# Tuning a nanobody against an Aureimonas NUDIX hydrolase

The target, a NUDIX hydrolase from Aureimonas: MPALKKHKDVKYQVASMPLRINADGHLQVLLVTSRETRRWVLPKGNLMKGKTPSRAAAIEALEEAGVTGKISKTPYDSFQYWKRGRKAFAFAVVEVFVLIVTGRRASWKEKKQRRQVWVTPTQASVMVLEPGLQSILYRLADDEDIEQVVRDHASKEQARTAIAAEGA

The starting nanobody, numbered sequentially along its chain: QVQLQESGGGLVQAGGSLRLSCAVSGISVSRLDTYWYRQAPGKQRELVAIITSRGYTDYADSAKGRFTISRDNTKNTVYLQMDNLKPEDTAVYYCNADYLFSSYWGQGTQVTVSS

Every structure and binding outcome here is computed, not measured.

## Round 1

Following p.Arg54Tyr/p.Leu100Asp, the complex shows greatly impaired predicted binding and has no reliable pose. In the starting binder, CDR2 Arg54 rests against target Tyr12 and Glu95. CDR3 Leu100 packs against target Ser72, Tyr76 and Ile146, while its backbone hydrogen-bonds to Lys73 and Thr74 in a target loop. Aspartate probably suits this partly hydrophobic site poorly, although losing the arginine may also matter. The starting design remains the running best.

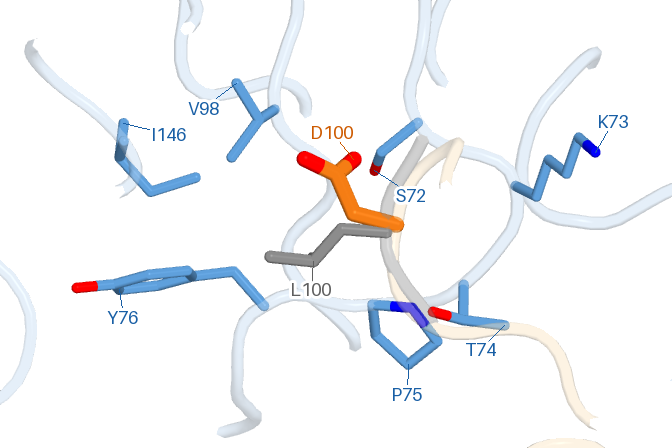
The p.Leu100Asp substitution laid onto the earlier pose near target Ser72, Tyr76 and Ile146, with the old side chain gray, the new one orange and target residues blue. Dashes in these pictures mark polar contacts in a single prediction; the text counts only contacts that most of the models share.

## Round 2

The pair p.Asp33Ala/p.Ser103Glu sharply weakens predicted binding. CDR1 Asp33 packs against target Thr74, which the smaller alanine only grazes. Binder position 103 brushes target Lys73 as either serine or glutamate, so the new charge finds no salt bridge. These small changes hardly explain so large a drop, and neither substitution is kept.

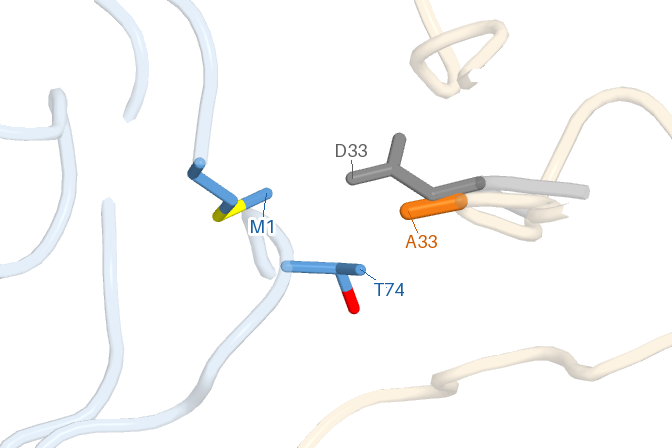
The p.Asp33Ala substitution with target Met1 and Thr74.

## Round 3

For p.Thr34Val/p.Ser53Ile/p.Tyr99His, the predicted affinity call is up. CDR2 Ser53 only skims target Pro75 and Glu95, whereas isoleucine packs against Thr74 and Pro75. Binder position 34 stays out of steady contact, and position 99 still just grazes target Thr74. Added nonpolar contact with the loop is a plausible cause, but the three effects cannot be separated. All three substitutions enter the running best.

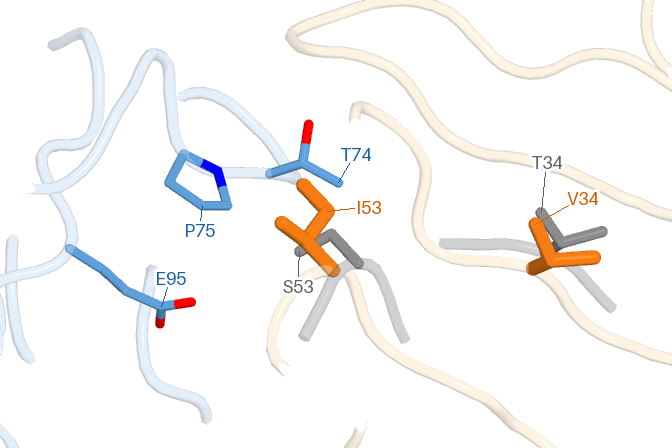
The p.Ser53Ile and p.Thr34Val substitutions with target Thr74, Pro75 and Glu95.

## Round 4

Of the running best and the p.Asp33Leu/p.Thr52Asp variant, the better predicted binder is the variant. Binder Leu33 lightly touches target Lys73 and Thr74, replacing the aspartate's firmer contact with Thr74. Position 52 in CDR2 has no steady partner before or after, and its neighbour Ile53 stops packing against target Thr74. The contacts do not account for the gain. Both substitutions are carried forward.

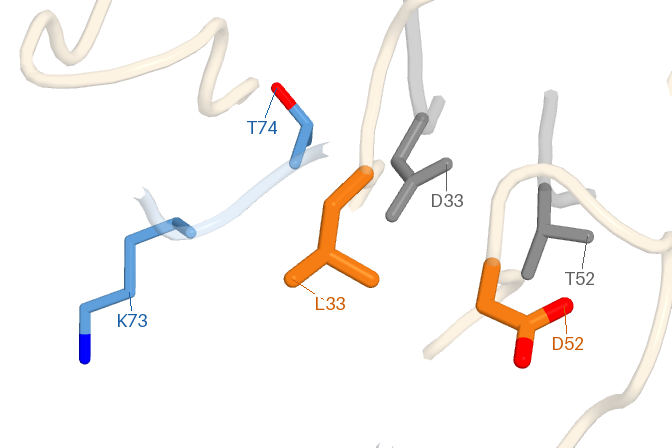
The p.Asp33Leu and p.Thr52Asp substitutions with target Lys73 and Thr74.

## Round 5

If p.Leu32Asp/p.Asp98Tyr/p.Phe101Trp is applied, predicted binding falls steeply and the pose becomes uncertain. In the running best, CDR1 Leu32 grazes target Thr74 and CDR3 Asp98 lies against target Lys73. CDR3 Phe101 occupies a largely hydrophobic patch formed by target Lys70, Ile71, Ser72, Val98, Ile100 and Val149. Tryptophan may be too bulky there, though either accompanying change could contribute. None is retained.

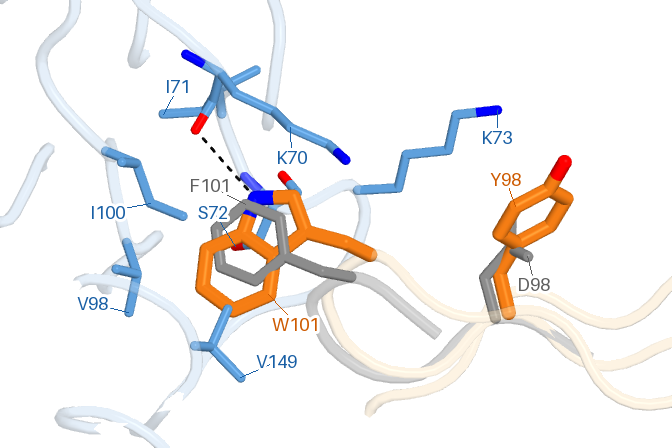
The p.Phe101Trp and p.Asp98Tyr substitutions with target Ile71, Lys73, Val98, Ile100 and Val149.

## Round 6

If p.Leu32Ile/p.Ile53Val/p.Arg54Ser goes ahead, the running best is predicted to remain by far the better binder. Binder position 32 still grazes target Thr74, and Val53 keeps the contact with target Pro75 while adding Thr74. Arg54, however, packs against target Tyr12, whereas the short serine merely brushes Lys5 and Glu95. Losing arginine's reach and charge is a likely cost, though it is not tested alone. The variant is dropped, despite a new salt bridge from binder Asp98 to target Lys73.

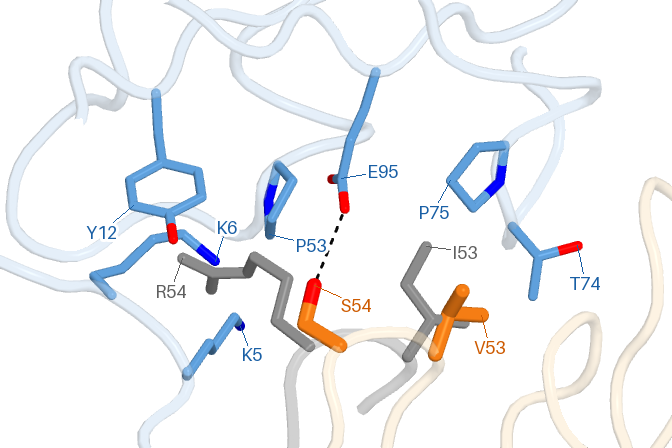
The p.Arg54Ser and p.Ile53Val substitutions with target Lys5, Tyr12, Thr74, Pro75 and Glu95.

## Round 7

Following p.Asp98Phe, the complex shows impaired predicted binding. Both side chains pack against target Lys73, but only aspartate offers a charge complementary to the lysine. This single substitution suggests that the electrostatic match is worth more than a ring in the same place. Binder Asp98 stays.

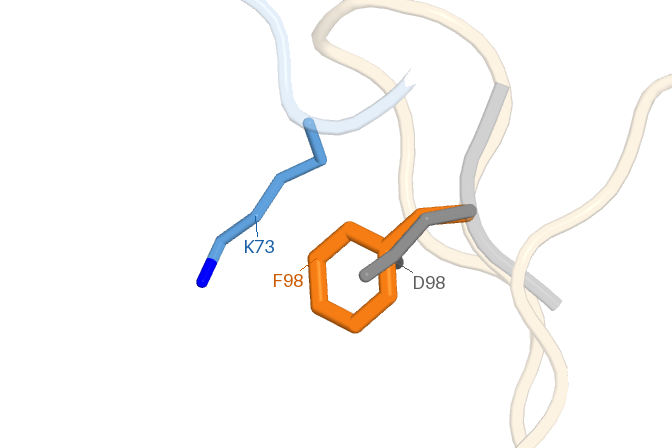
The p.Asp98Phe substitution beside target Lys73.

## Round 8

The substitution p.Ile53Asn improves predicted binding. Like isoleucine, asparagine packs against target Pro75, and it also forms a hydrogen bond to Glu95 on a target strand. An amide can donate to a carboxylate as a hydrocarbon cannot, which probably explains the advantage. Asn53 joins the running best, in which the adjacent Arg54 now makes a salt bridge to target Glu95 and packs against target Leu47.

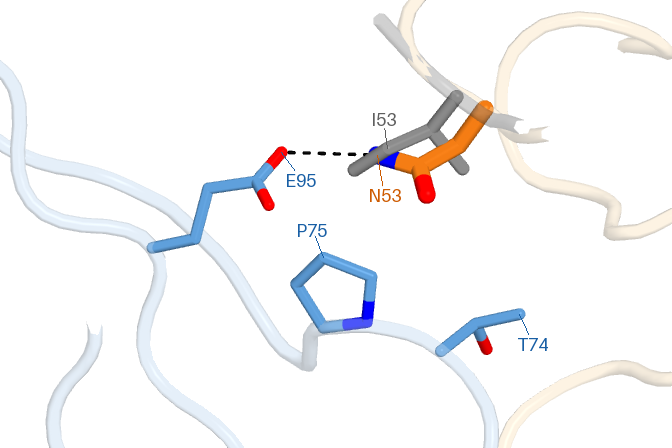
The p.Ile53Asn substitution with target Thr74, Pro75 and Glu95.

## Round 9

For p.Leu100Ile/p.Phe101Leu, the predicted affinity call is steeply down, with no dependable pose. Both CDR3 positions stay hydrophobic, but their shapes change. Isoleucine branches next to the backbone that hydrogen-bonds to target Lys73 and Thr74, and leucine lacks the flat ring that covers target Ile71, Val98, Ile100 and Val149. Hydrophobicity alone seems insufficient for at least one of these positions. The pair is discarded.

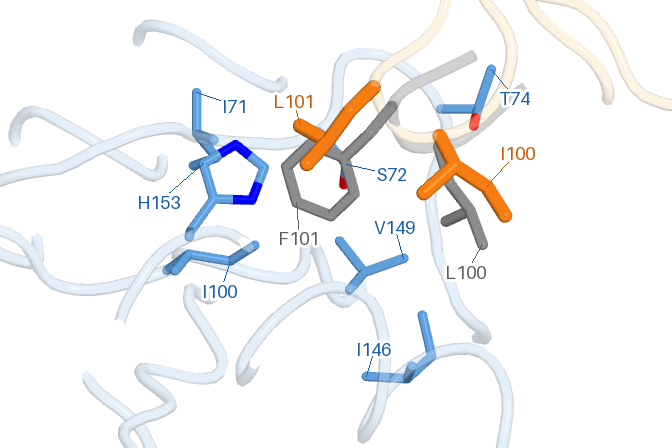
The p.Phe101Leu and p.Leu100Ile substitutions with target Ile71, Ser72, Thr74, Ile100, Ile146 and Val149.

## Round 10

Of the running best and the p.Asp98Phe/p.His99Glu variant, the better predicted binder is the running best. Binder Phe98 again lies against target Lys73, and Glu99 only skims target Thr74, as histidine does. The result resembles round 7, suggesting that an acid placed one position along cannot stand in for Asp98. Neither substitution is adopted.

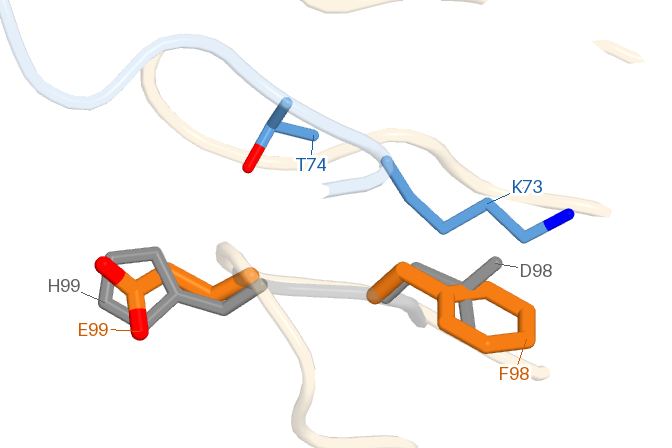
The p.Asp98Phe and p.His99Glu substitutions with target Lys73 and Thr74.

## Round 11

If p.Phe101Tyr is applied, predicted binding drops drastically and the model no longer places the binder reliably. The only addition is a hydroxyl group. Binder Phe101 sits among target strand residues Ile71, Val98 and Ile100 and helix residue Val149, where a hydroxyl may lack both room and a hydrogen-bond partner. Together with rounds 5 and 9, this suggests a site closely matched to phenylalanine, which is retained.

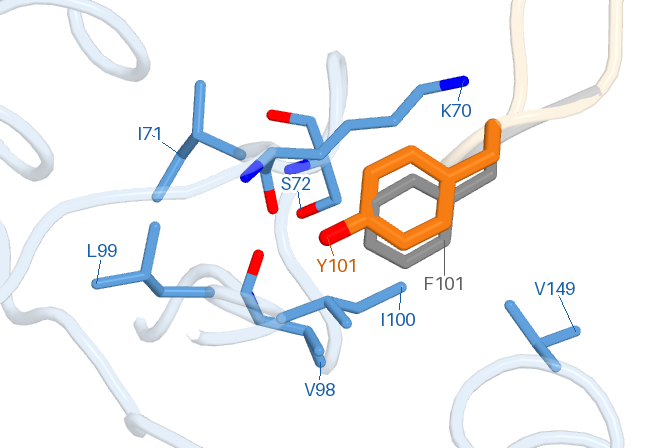
The p.Phe101Tyr substitution laid onto the earlier pose among target Ile71, Val98, Ile100 and Val149.

## Round 12

If p.Arg31Pro/p.Arg54Glu/p.Leu100Thr goes ahead, the running best is predicted to be much the better binder, and the variant has no trustworthy pose. CDR1 Arg31 only brushes target Thr74 and Tyr76, but proline could reshape its loop. Glutamate at binder position 54 replaces the salt-bridge partner of target Glu95 with a like charge. Threonine offers less nonpolar surface than Leu100 presents to target Ser72 and Tyr76. Any of these could be responsible, and all are set aside.

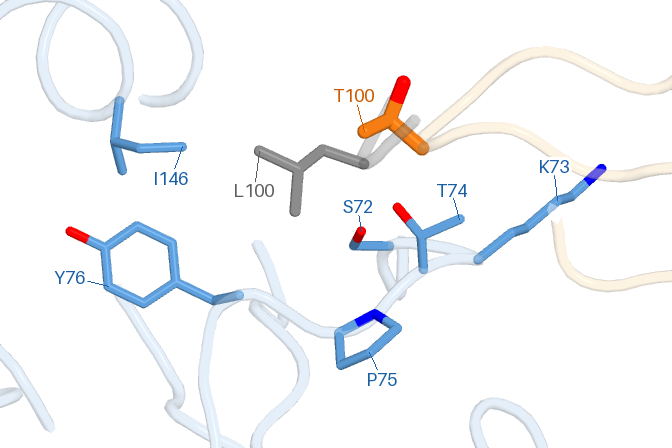
The p.Leu100Thr substitution with target Ser72, Lys73, Thr74, Tyr76 and Ile146.

## Round 13

Following p.Leu32Asn/p.Arg54Tyr/p.Leu100Tyr, the complex shows severely impaired predicted binding and no settled pose. Binder Leu32 has only a glancing contact with target Thr74 to lose. Tyr54 cannot reproduce the salt bridge to target Glu95, and Tyr100 may crowd the site beside target Ser72 and Tyr76. As in round 1, positions 54 and 100 change together, so their effects remain entangled. The running best stands.

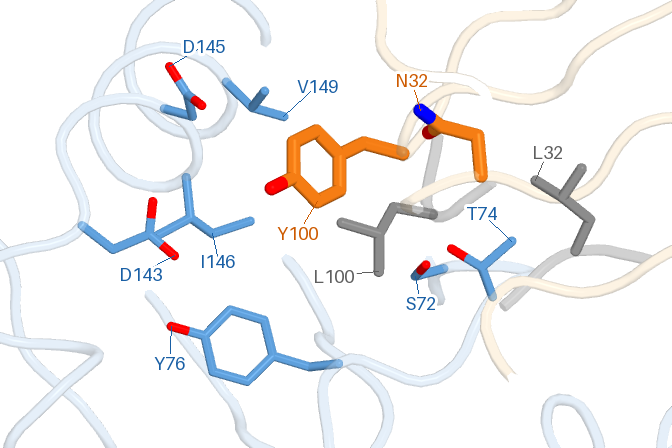
The p.Leu100Tyr and p.Leu32Asn substitutions with target Ser72, Thr74, Tyr76, Ile146 and Val149.

## Round 14

The substitution p.Tyr56Ile has essentially no effect on predicted binding. CDR2 Tyr56 packs against target Leu4 in the starting complex, but has no steady partner in the running best, and isoleucine finds none either. The position now appears to lie outside the working interface. Tyr56 is kept.

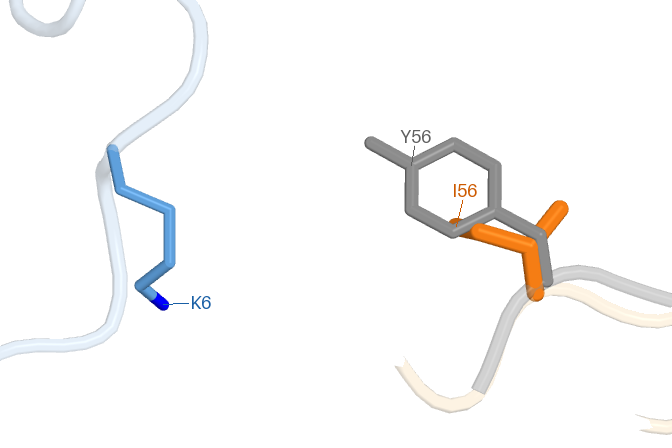
The p.Tyr56Ile substitution with target Lys6.

## Round 15

For p.Leu33His, the predicted affinity call is down. Binder Leu33 only grazes target Lys73 and Thr74, whereas histidine packs against Thr74, and binder Asp98 gains a salt bridge to target Lys73. These contacts leave the loss unexplained and show that a closer-looking interface need not fare better. Leu33 stays.

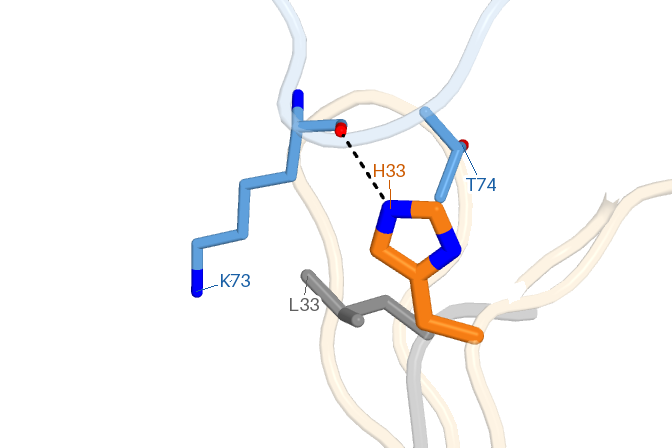
The p.Leu33His substitution with target Lys73 and Thr74.

## The resulting design

The overall best is the round 8 design, which carries p.Asp33Leu/p.Thr34Val/p.Thr52Asp/p.Ser53Asn/p.Tyr99His. It is predicted to bind far better than the starting nanobody, with a confidently modelled interface.

Its sequence: QVQLQESGGGLVQAGGSLRLSCAVSGISVSRLLVYWYRQAPGKQRELVAIIDNRGYTDYADSAKGRFTISRDNTKNTVYLQMDNLKPEDTAVYYCNADHLFSSYWGQGTQVTVSS

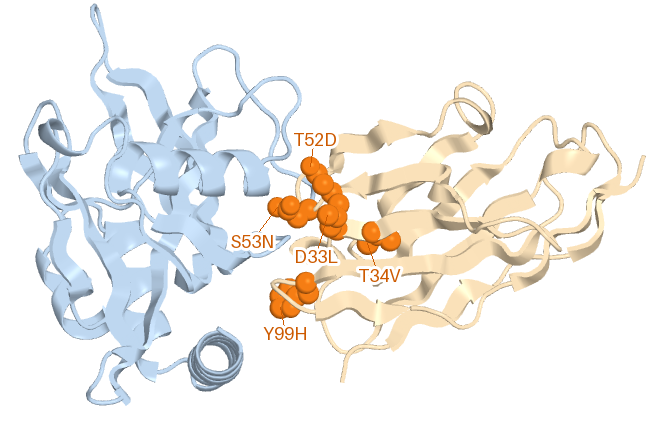
The final complex, with the target pale blue, the binder pale orange and the side chains that differ from the start as orange spheres.

## What this target wants from a binder

The predictions favor a CDR3 anchored along the target loop from Ser72 to Pro75. Binder position 101 calls for phenylalanine against the hydrophobic patch of target Ile71, Val98, Ile100 and Val149, where even tyrosine fares badly. Position 100 appears to need leucine, packed against target Ser72 and Tyr76 with its backbone bonded to Lys73 and Thr74, although its replacements are only tested alongside other changes. At position 98, aspartate is preferred to phenylalanine beside target Lys73.

In CDR2, the predictions favor partners for target Glu95: the hydrogen-bond donor Asn53, which also rests on target Pro75, and the long, positively charged Arg54. At the edge of the interface, leucine does better than histidine at binder position 33, while position 56 tolerates isoleucine.

The changes to avoid, on these predictions, are reshaping or adding polarity to binder Leu100 and Phe101, and removing the charges that face target Lys73 and Glu95.